User: An arginine on a helix of the target, an N-acetyltransferase domain-containing protein from an unclassified Streptomyces, offers a positive charge beside a largely hydrophobic strand. How does this minibinder meet that site?

Target: MSTHIPGLSGPGDECLLLVHVRQVVGQVHYRICTDCAQGVITALTLDERFLGSGLGTRALSHLRSRHPGLAWRSTLSMRTTRDLLRRMRIPTVMADTLCAHGPAAA

Starting binder: NNNEIKFFDINARGMSKKEIKKLLKEFADVMENGPSSDLELFKEIVKKIKESLKELKLDKIEFPENPEKPKDIKKWAKKVLKELN

Co-folded model of the target and the binder:
Amino acid sequence: MSTHIPGLSGPGDECLLLVHVRQVVGQVHYRICTDCAQGVITALTLDERFLGSGLGTRALSHLRSRHPGLAWRSTLSMRTTRDLLRRMRIPTVMADTLCAHGPAAA
Amino acid sequence: NNNEIKFFDINARGMSKKEIKKLLKEFADVMENGPSSDLELFKEIVKKIKESLKELKLDKIEFPENPEKPKDIKKWAKKVLKELN
């Protein structure tokens, strides 16, 4: 079963798209705060064909490589992503524990 | 082959004008040949691109109507790219 999150929305939402032969087969939505050195996964979907294929691990490893030195967290609580996040050592946190840094904070 | 999976980074913040142009070219090409269900994802990405342009103070460009079919996405992207020049 794939986890699907409606659209990209809101300031500060970043996205990684996973494309197989011109088809979007996965999406990772996340936020970064460089001041706090944190990354937060807010949504993760994978096509059922790629569950158990290591694609989720590759995607999260890509984010770590693209944004080095961040402590990664997740606000996801869904069963479909729990094992992946645990394997990647990404703890689940409540959204209210995230930092308030952002462009509007100036 | 699992090496055939491409990763596209789409950032709403910190993207330069050049990065937005590159995204428009590469993602539109992917969507042109994709299933029509990806059109809703494209609409959300368009929204993200408009937010990035607003942060760069480039949000006064004239956006054409959103495409109705995946094959129209590349034409839409070309028009937006012209407006960014």
């Amino acid at each position: 079963m794939s986890t699907h999150i409606p659209g990209l929305s809101g300031p500060g939402d970043e996205c990684l798209l996973l494309v197989h032969v011109r088809q979007v087969v996965g999406q990772v939505h996340y936020r970064i705060c460089t001041d706090c050195a944190q990354g937060v996964i807010t949504a993760l979907t994978l096509d059922e064909r790629f569950l158990g294929s290591g694609l989720g691990t590759r995607a999260l490893s890509h984010l770590r490589s693209r944004h080095p030195g961040l402590a990664w967290r997740s606000t996801l609580s869904m069963r479909t992503t729990r094992d992946l996040l645990r394997r990647m050592r990404i703890p689940t946190v409540m959204a209210d524990t995230l930092c308030a840094h952002g462009p509007a904070a100036a | 082959n699992n090496n055939e999976i491409k990763f596209f980074d789409i950032n709403a913040r910190g993207m330069s004008k050049k990065e937005i142009k590159k995204l428009l070219k590469e993602f539109a090409d992917v969507m042109e040949n994709g299933p029509s269900s990806d059109l809703e994802l494209f609409k959300e990405i368009v929204k993200k691109i408009k937010e990035s342009l607003k942060e760069l103070k480039l949000d006064k460009i004239e956006f054409p109507e959103n495409p109705e079919k995946p094959k129209d996405i590349k034409k839409w992207a070309k028009k937006v790219l012209k407006e960014l020049n």

Reply: That arginine, R66, forms a salt bridge with binder D9. The binder's strand pairs with the target's along C15, L17 and V19, setting binder I5 and F7 against nearby hydrophobic side chains, while the binder's two helices lie alongside. All structures and outcomes here come from computational prediction, and none is measured.

User: The opening round makes two binder replacements, G34->I in a loop and D38->Y in the second helix. What happens?

Reply: Computed binding goes up, and the pair gives the new running best. D38 only grazes the target, whereas Y38 lies against target I5, V24, G26 and Q27 and hydrogen-bonds to the G26 backbone. Binder F42 also gains contact with target L17 and V24. I34 makes no lasting contact, so the tyrosine is the likelier contributor, though this round cannot separate them.

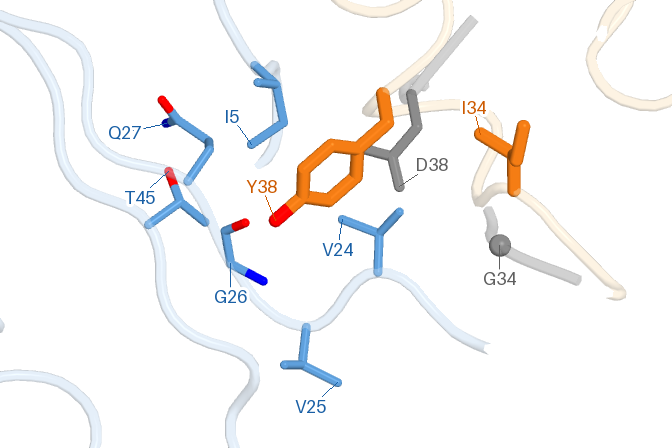
D38->Y and G34->I near target I5, V24, G26 and Q27, with the old binder overlaid on the new pose, old side chains gray, new ones orange and target residues blue. Dashes in these pictures mark polar contacts in a single prediction; the text goes by what most predictions agree on, which may be fewer bonds.

User: What about I5->W, just before the binder's strand?

Reply: It is predicted to be severely damaging. The isoleucine nestles against target H20, F50 and L55. Tryptophan keeps those neighbours and adds R58, but binder D9 loses its hydrogen bond to target H62. The bulky ring may shift the strand, which would outweigh the added contact.

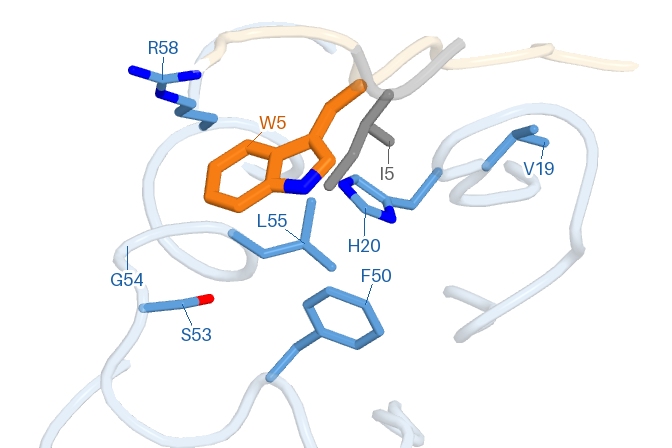
I5->W beside target H20, F50, L55 and R58.

User: And N11->A, just after the strand?

Reply: Computed binding goes down. N11 only brushes target E14, Y30 and R66, and alanine stays loosely near D13 and E14. Such light contacts explain little, though an amide can offer this polar patch hydrogen bonds that a methyl group cannot.

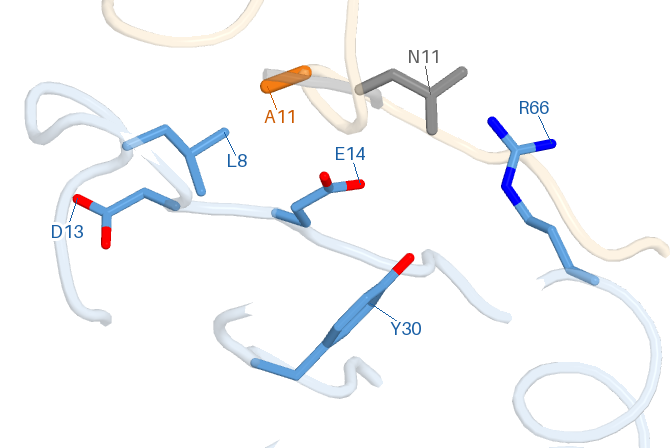
N11->A with target D13, E14, Y30 and R66.

User: How does Y38->L fare?

Reply: This replacement is predicted to be damaging. Leucine keeps target V24 but gives up I5, G26, Q27 and the hydrogen bond to the G26 backbone. Hydrophobicity alone seems insufficient here; the tyrosine's reach and hydroxyl probably both help.

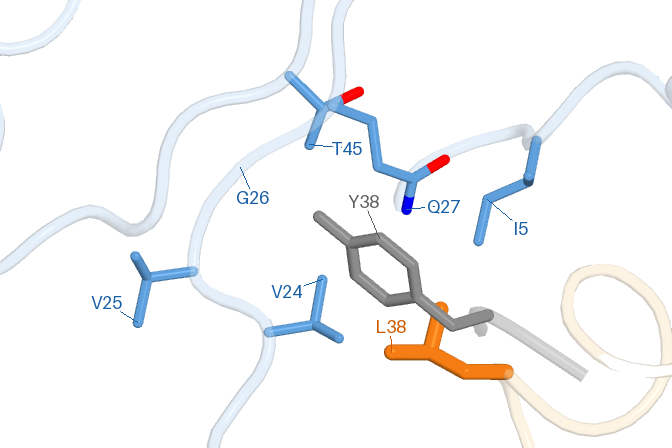
Y38->L near target I5, V24, G26 and Q27.

User: What comes of D9->Y in the strand together with N11->S?

Reply: Together they send computed binding down. Y9 touches target L16, H62 and R66 and hydrogen-bonds to H62, while S11 hydrogen-bonds to target E14. However, the aspartate's salt bridge with R66 is gone. That charge may matter more than the new contacts, but neither replacement is tested alone.

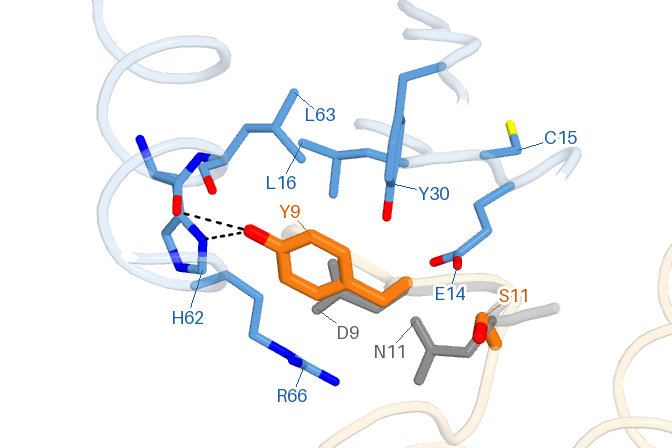
D9->Y and N11->S among target E14, L16, H62 and R66.

User: Suppose the binder takes K6->L in the strand and M31->F in the first helix?

Reply: The prediction is that the pair is damaging. Position 6 keeps its backbone hydrogen bond with target V19, and F31 adds L17 to the methionine's contacts with V19 and V24. Elsewhere, binder F7 loses target L16. A stiffer ring might nudge the strand, but the contacts give no clear cause.

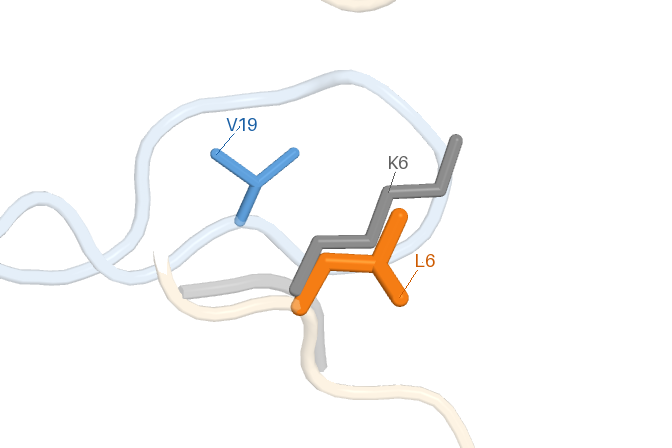
K6->L beside target V19.

User: What does F42->W do in the second helix?

Reply: Down goes computed binding. Phenylalanine rests against target L17 and V24, while tryptophan finds no stable partner on the target. The larger ring presumably cannot settle into the same space.

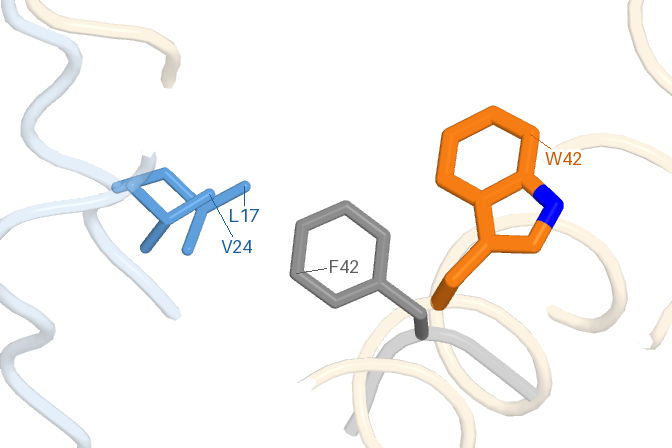
F42->W with target L17 and V24.

User: How about N33->G, in the first helix, with Y38->D?

Reply: The combination is predicted to be damaging. Position 33 is marginal to the interface either way, but D38 loses all the tyrosine's contacts, and binder L41 and F42 slip off their hydrophobic partners. Glycine could also loosen the helix, though the earlier leucine result supports a role for the missing tyrosine.

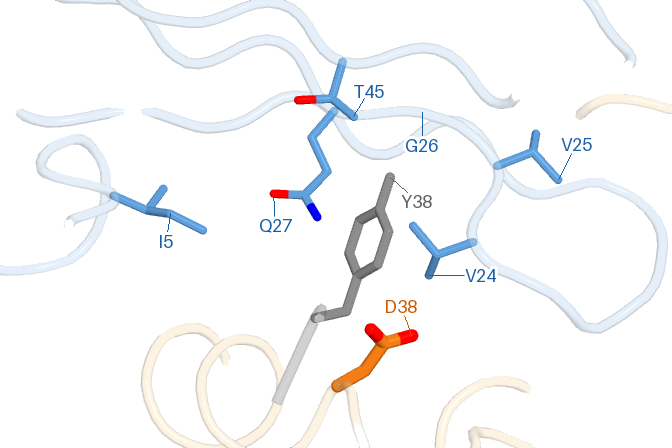
Y38->D near target I5, V24, G26 and Q27.

User: And the charge reversal E26->K in the first helix?

Reply: With it, computed binding goes down. E26 merely skims target V19 and V21, and lysine makes no persistent contact. Binder Y38 and L41 both lose target I5, so the effect may be indirect; the contacts at position 26 do not explain it.

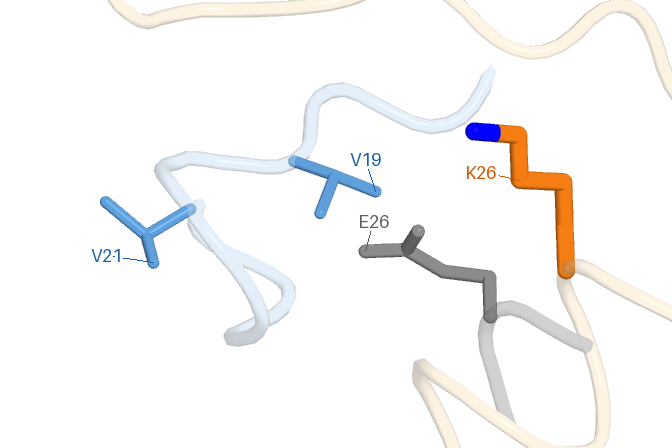
E26->K near target V19 and V21.

User: What is the outcome of F8->L in the binder's strand?

Reply: It is predicted to be advantageous, and L8 joins the running best. Like phenylalanine, leucine touches target V19 and keeps the backbone hydrogen bond with L17. Binder E4 gains a backbone hydrogen bond with target V21, although binder I5 loses target F50. The smaller side chain may let the strands pair more comfortably.

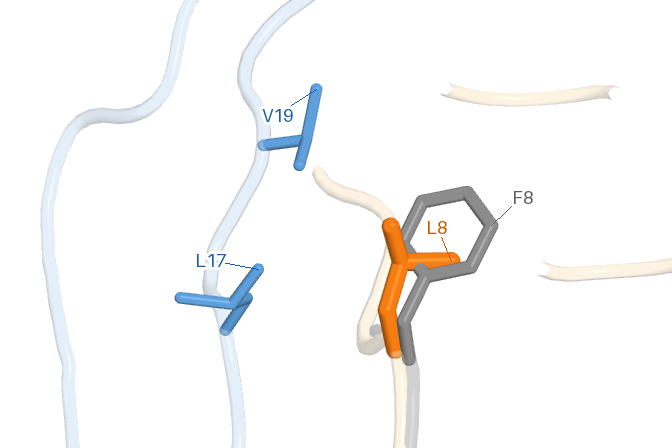
F8->L against target L17 and V19.

User: Does K48->Q, in the second helix, change anything?

Reply: Computed binding goes down. Lysine sits loosely near target D13, and glutamine loosely near target L8, with no other contact changing. Losing a positive charge near the acidic D13 is a plausible reason, though the contact is faint.

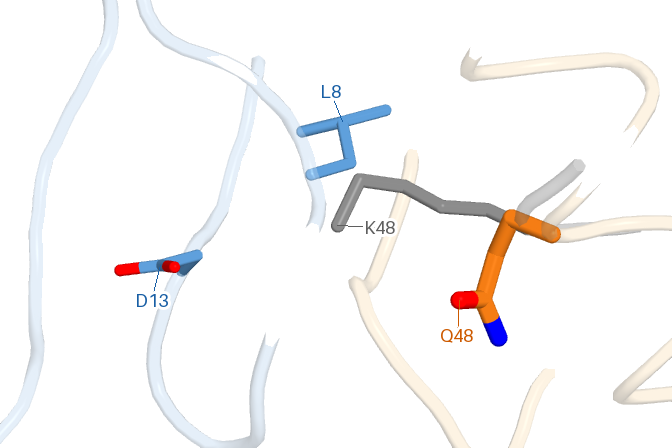
K48->Q with target L8 and D13.

User: What about V30->I in the first helix?

Reply: Here computed binding goes up, so I30 is carried into the running best. V30 makes a backbone hydrogen bond to target R22, whereas I30 leans its side chain against target V19. Binder D9, A12 and D29 gain contact with target H62, E14 and R22 respectively, while backbone bonds to V21 and R22 disappear. The extra carbon seems to reseat the binder on the hydrophobic strand.

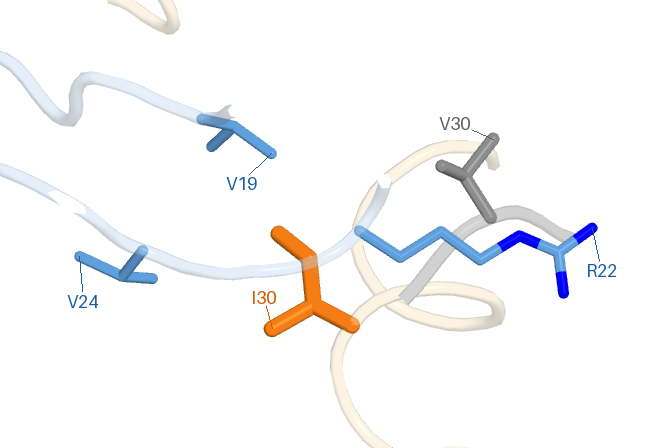
V30->I near target V19, R22 and V24, with the old binder overlaid on the new pose.

User: How do N33->D and the loop replacement P35->D fare together?

Reply: They are predicted to be damaging. Neither original residue holds the target; D33 only brushes target R22 and Q23, and D35 stays clear. Binder N11 and A12 lose packing against target E14, and binder E19 loses a salt bridge with target R66. These distant losses suggest a shifted pose.

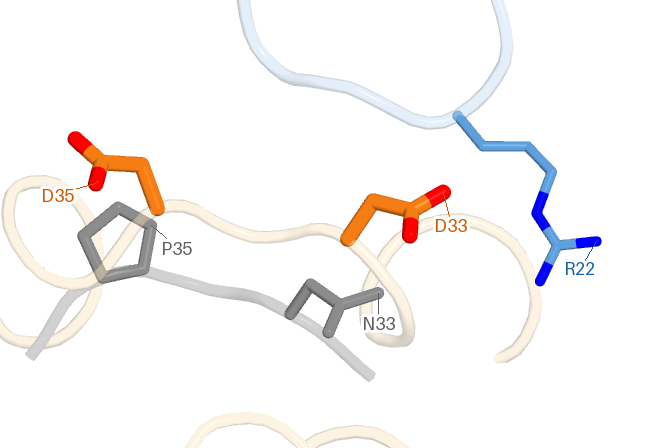
N33->D and P35->D near target R22.

User: And F42->Q with E44->A, both in the second helix?

Reply: Computed binding goes down sharply. A44 settles against target L8, which glutamate only grazes, but Q42 gives up the phenylalanine's contact with target L17. Tryptophan also loses that contact, suggesting that position 42 needs both the right size and nonpolar character. The size of this drop cannot be assigned to either replacement alone.

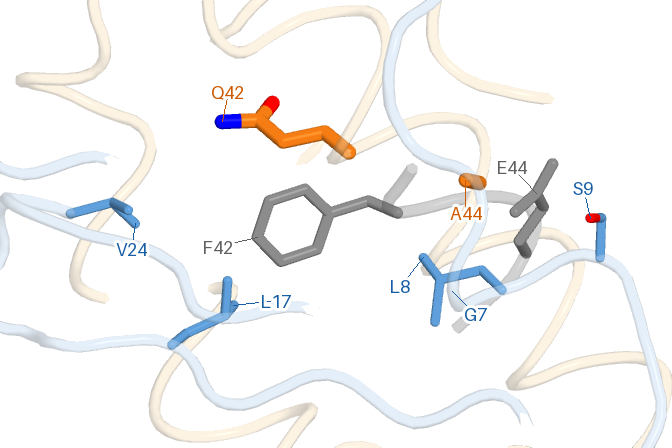
F42->Q and E44->A with target L8, S9, L17 and V24.

User: What does N33->D do by itself?

Reply: Alone, it is also predicted to be damaging, so P35->D is not needed for a decline. Asparagine has no lasting contact, and aspartate only skims target Q23. Binder N11 and A12 again lose packing against target E14, and binder I30 leaves V19. The effect looks indirect.

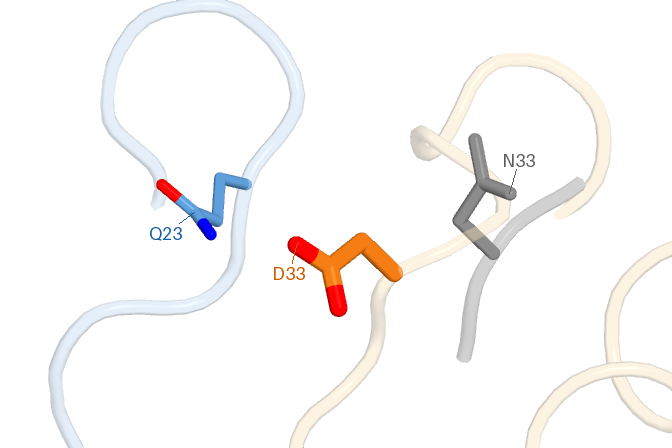
N33->D beside target Q23.

User: What follows from N1->D at the binder's tip and F7->M in its strand?

Reply: The pair takes computed binding down. D1 comes only loosely near target H20, where N1 has no hold. M7 keeps target L16, L18, R58, A59 and H62 but loses L55. A flexible methionine probably fills this pocket less well than a flat ring, though the tip replacement may contribute.

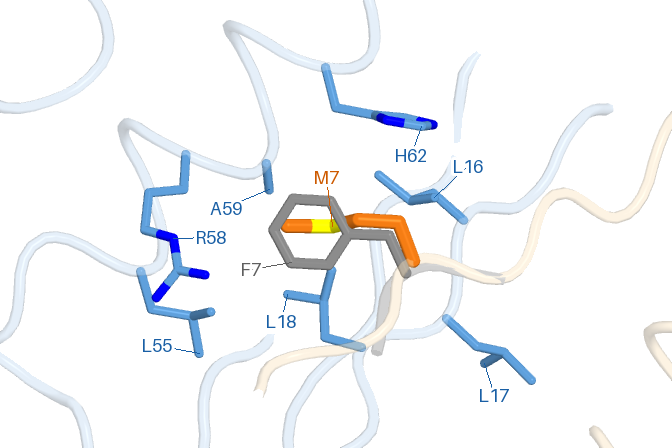
F7->M among target L16, L18, L55, R58, A59 and H62.

User: How does A12->K do, in the loop after the strand?

Reply: It is predicted to be damaging. Alanine tucks against target G12 and E14, with a backbone hydrogen bond to E14. Lysine keeps the E14 contacts and trades G12 for P11, but forms no salt bridge. Binder N11 loses packing against E14, so the long side chain may crowd the loop.

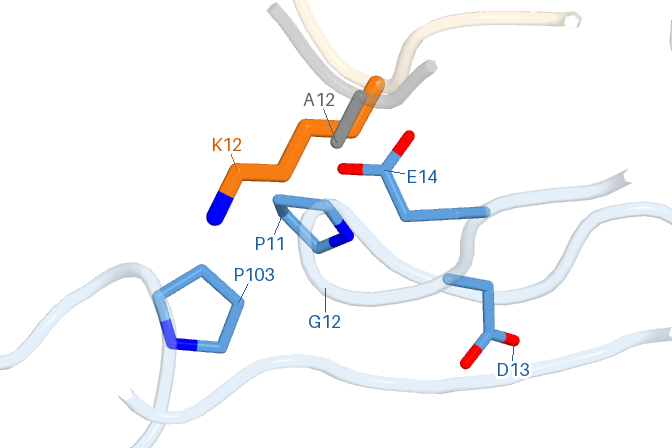
A12->K near target P11, G12, D13 and E14.

User: And E19->P in the first helix?

Reply: Computed binding goes down a long way. Glutamate forms a salt bridge with target R66, and proline makes no stable contact. Binder N11 also loses its hydrogen bond to R66. Proline lacks a backbone NH and may distort the helix, so the lost charge need not be the whole cause.

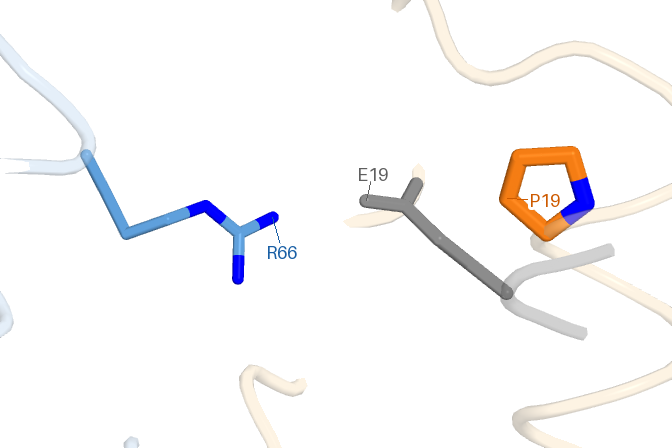
E19->P with target R66.

User: Which design is best overall, and what does this target want?

Reply: The best carries F8->L, V30->I, G34->I and D38->Y. Its computed binding is far above the starting design's, and its interface is predicted with confidence.

Best design: NNNEIKFLDINARGMSKKEIKKLLKEFADIMENIPSSYLELFKEIVKKIKESLKELKLDKIEFPENPEKPKDIKKWAKKVLKELN

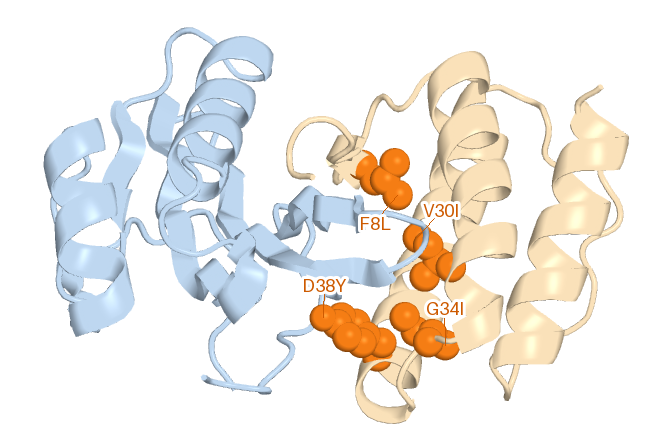
The whole final complex, with the target pale blue, the binder pale orange and side chains that differ from the start as orange spheres.

The predictions favor a binder strand paired with target C15, L17 and V19. On one face, binder I5 and F7 cover the hydrophobic patch around target L18 and L55, with a branched side chain at 5 and probably an aromatic ring at 7. On the other, binder L8 and I30 meet target V19, and binder F42 meets L17. Binder position 38 favors tyrosine, which reaches target I5, V24 and Q27.

At the polar end, the predictions favor acidic binder residues at 9 and 19 for target R66, asparagine at 11 and a small residue at 12 beside target E14, and lysine at 48 near target D13. They disfavor tryptophan at 5 or 42, proline at 19, lysine at 26 and aspartate at 33. Added contacts alone are a poor guide, since several bulkier side chains touch more of the target while computed binding goes down.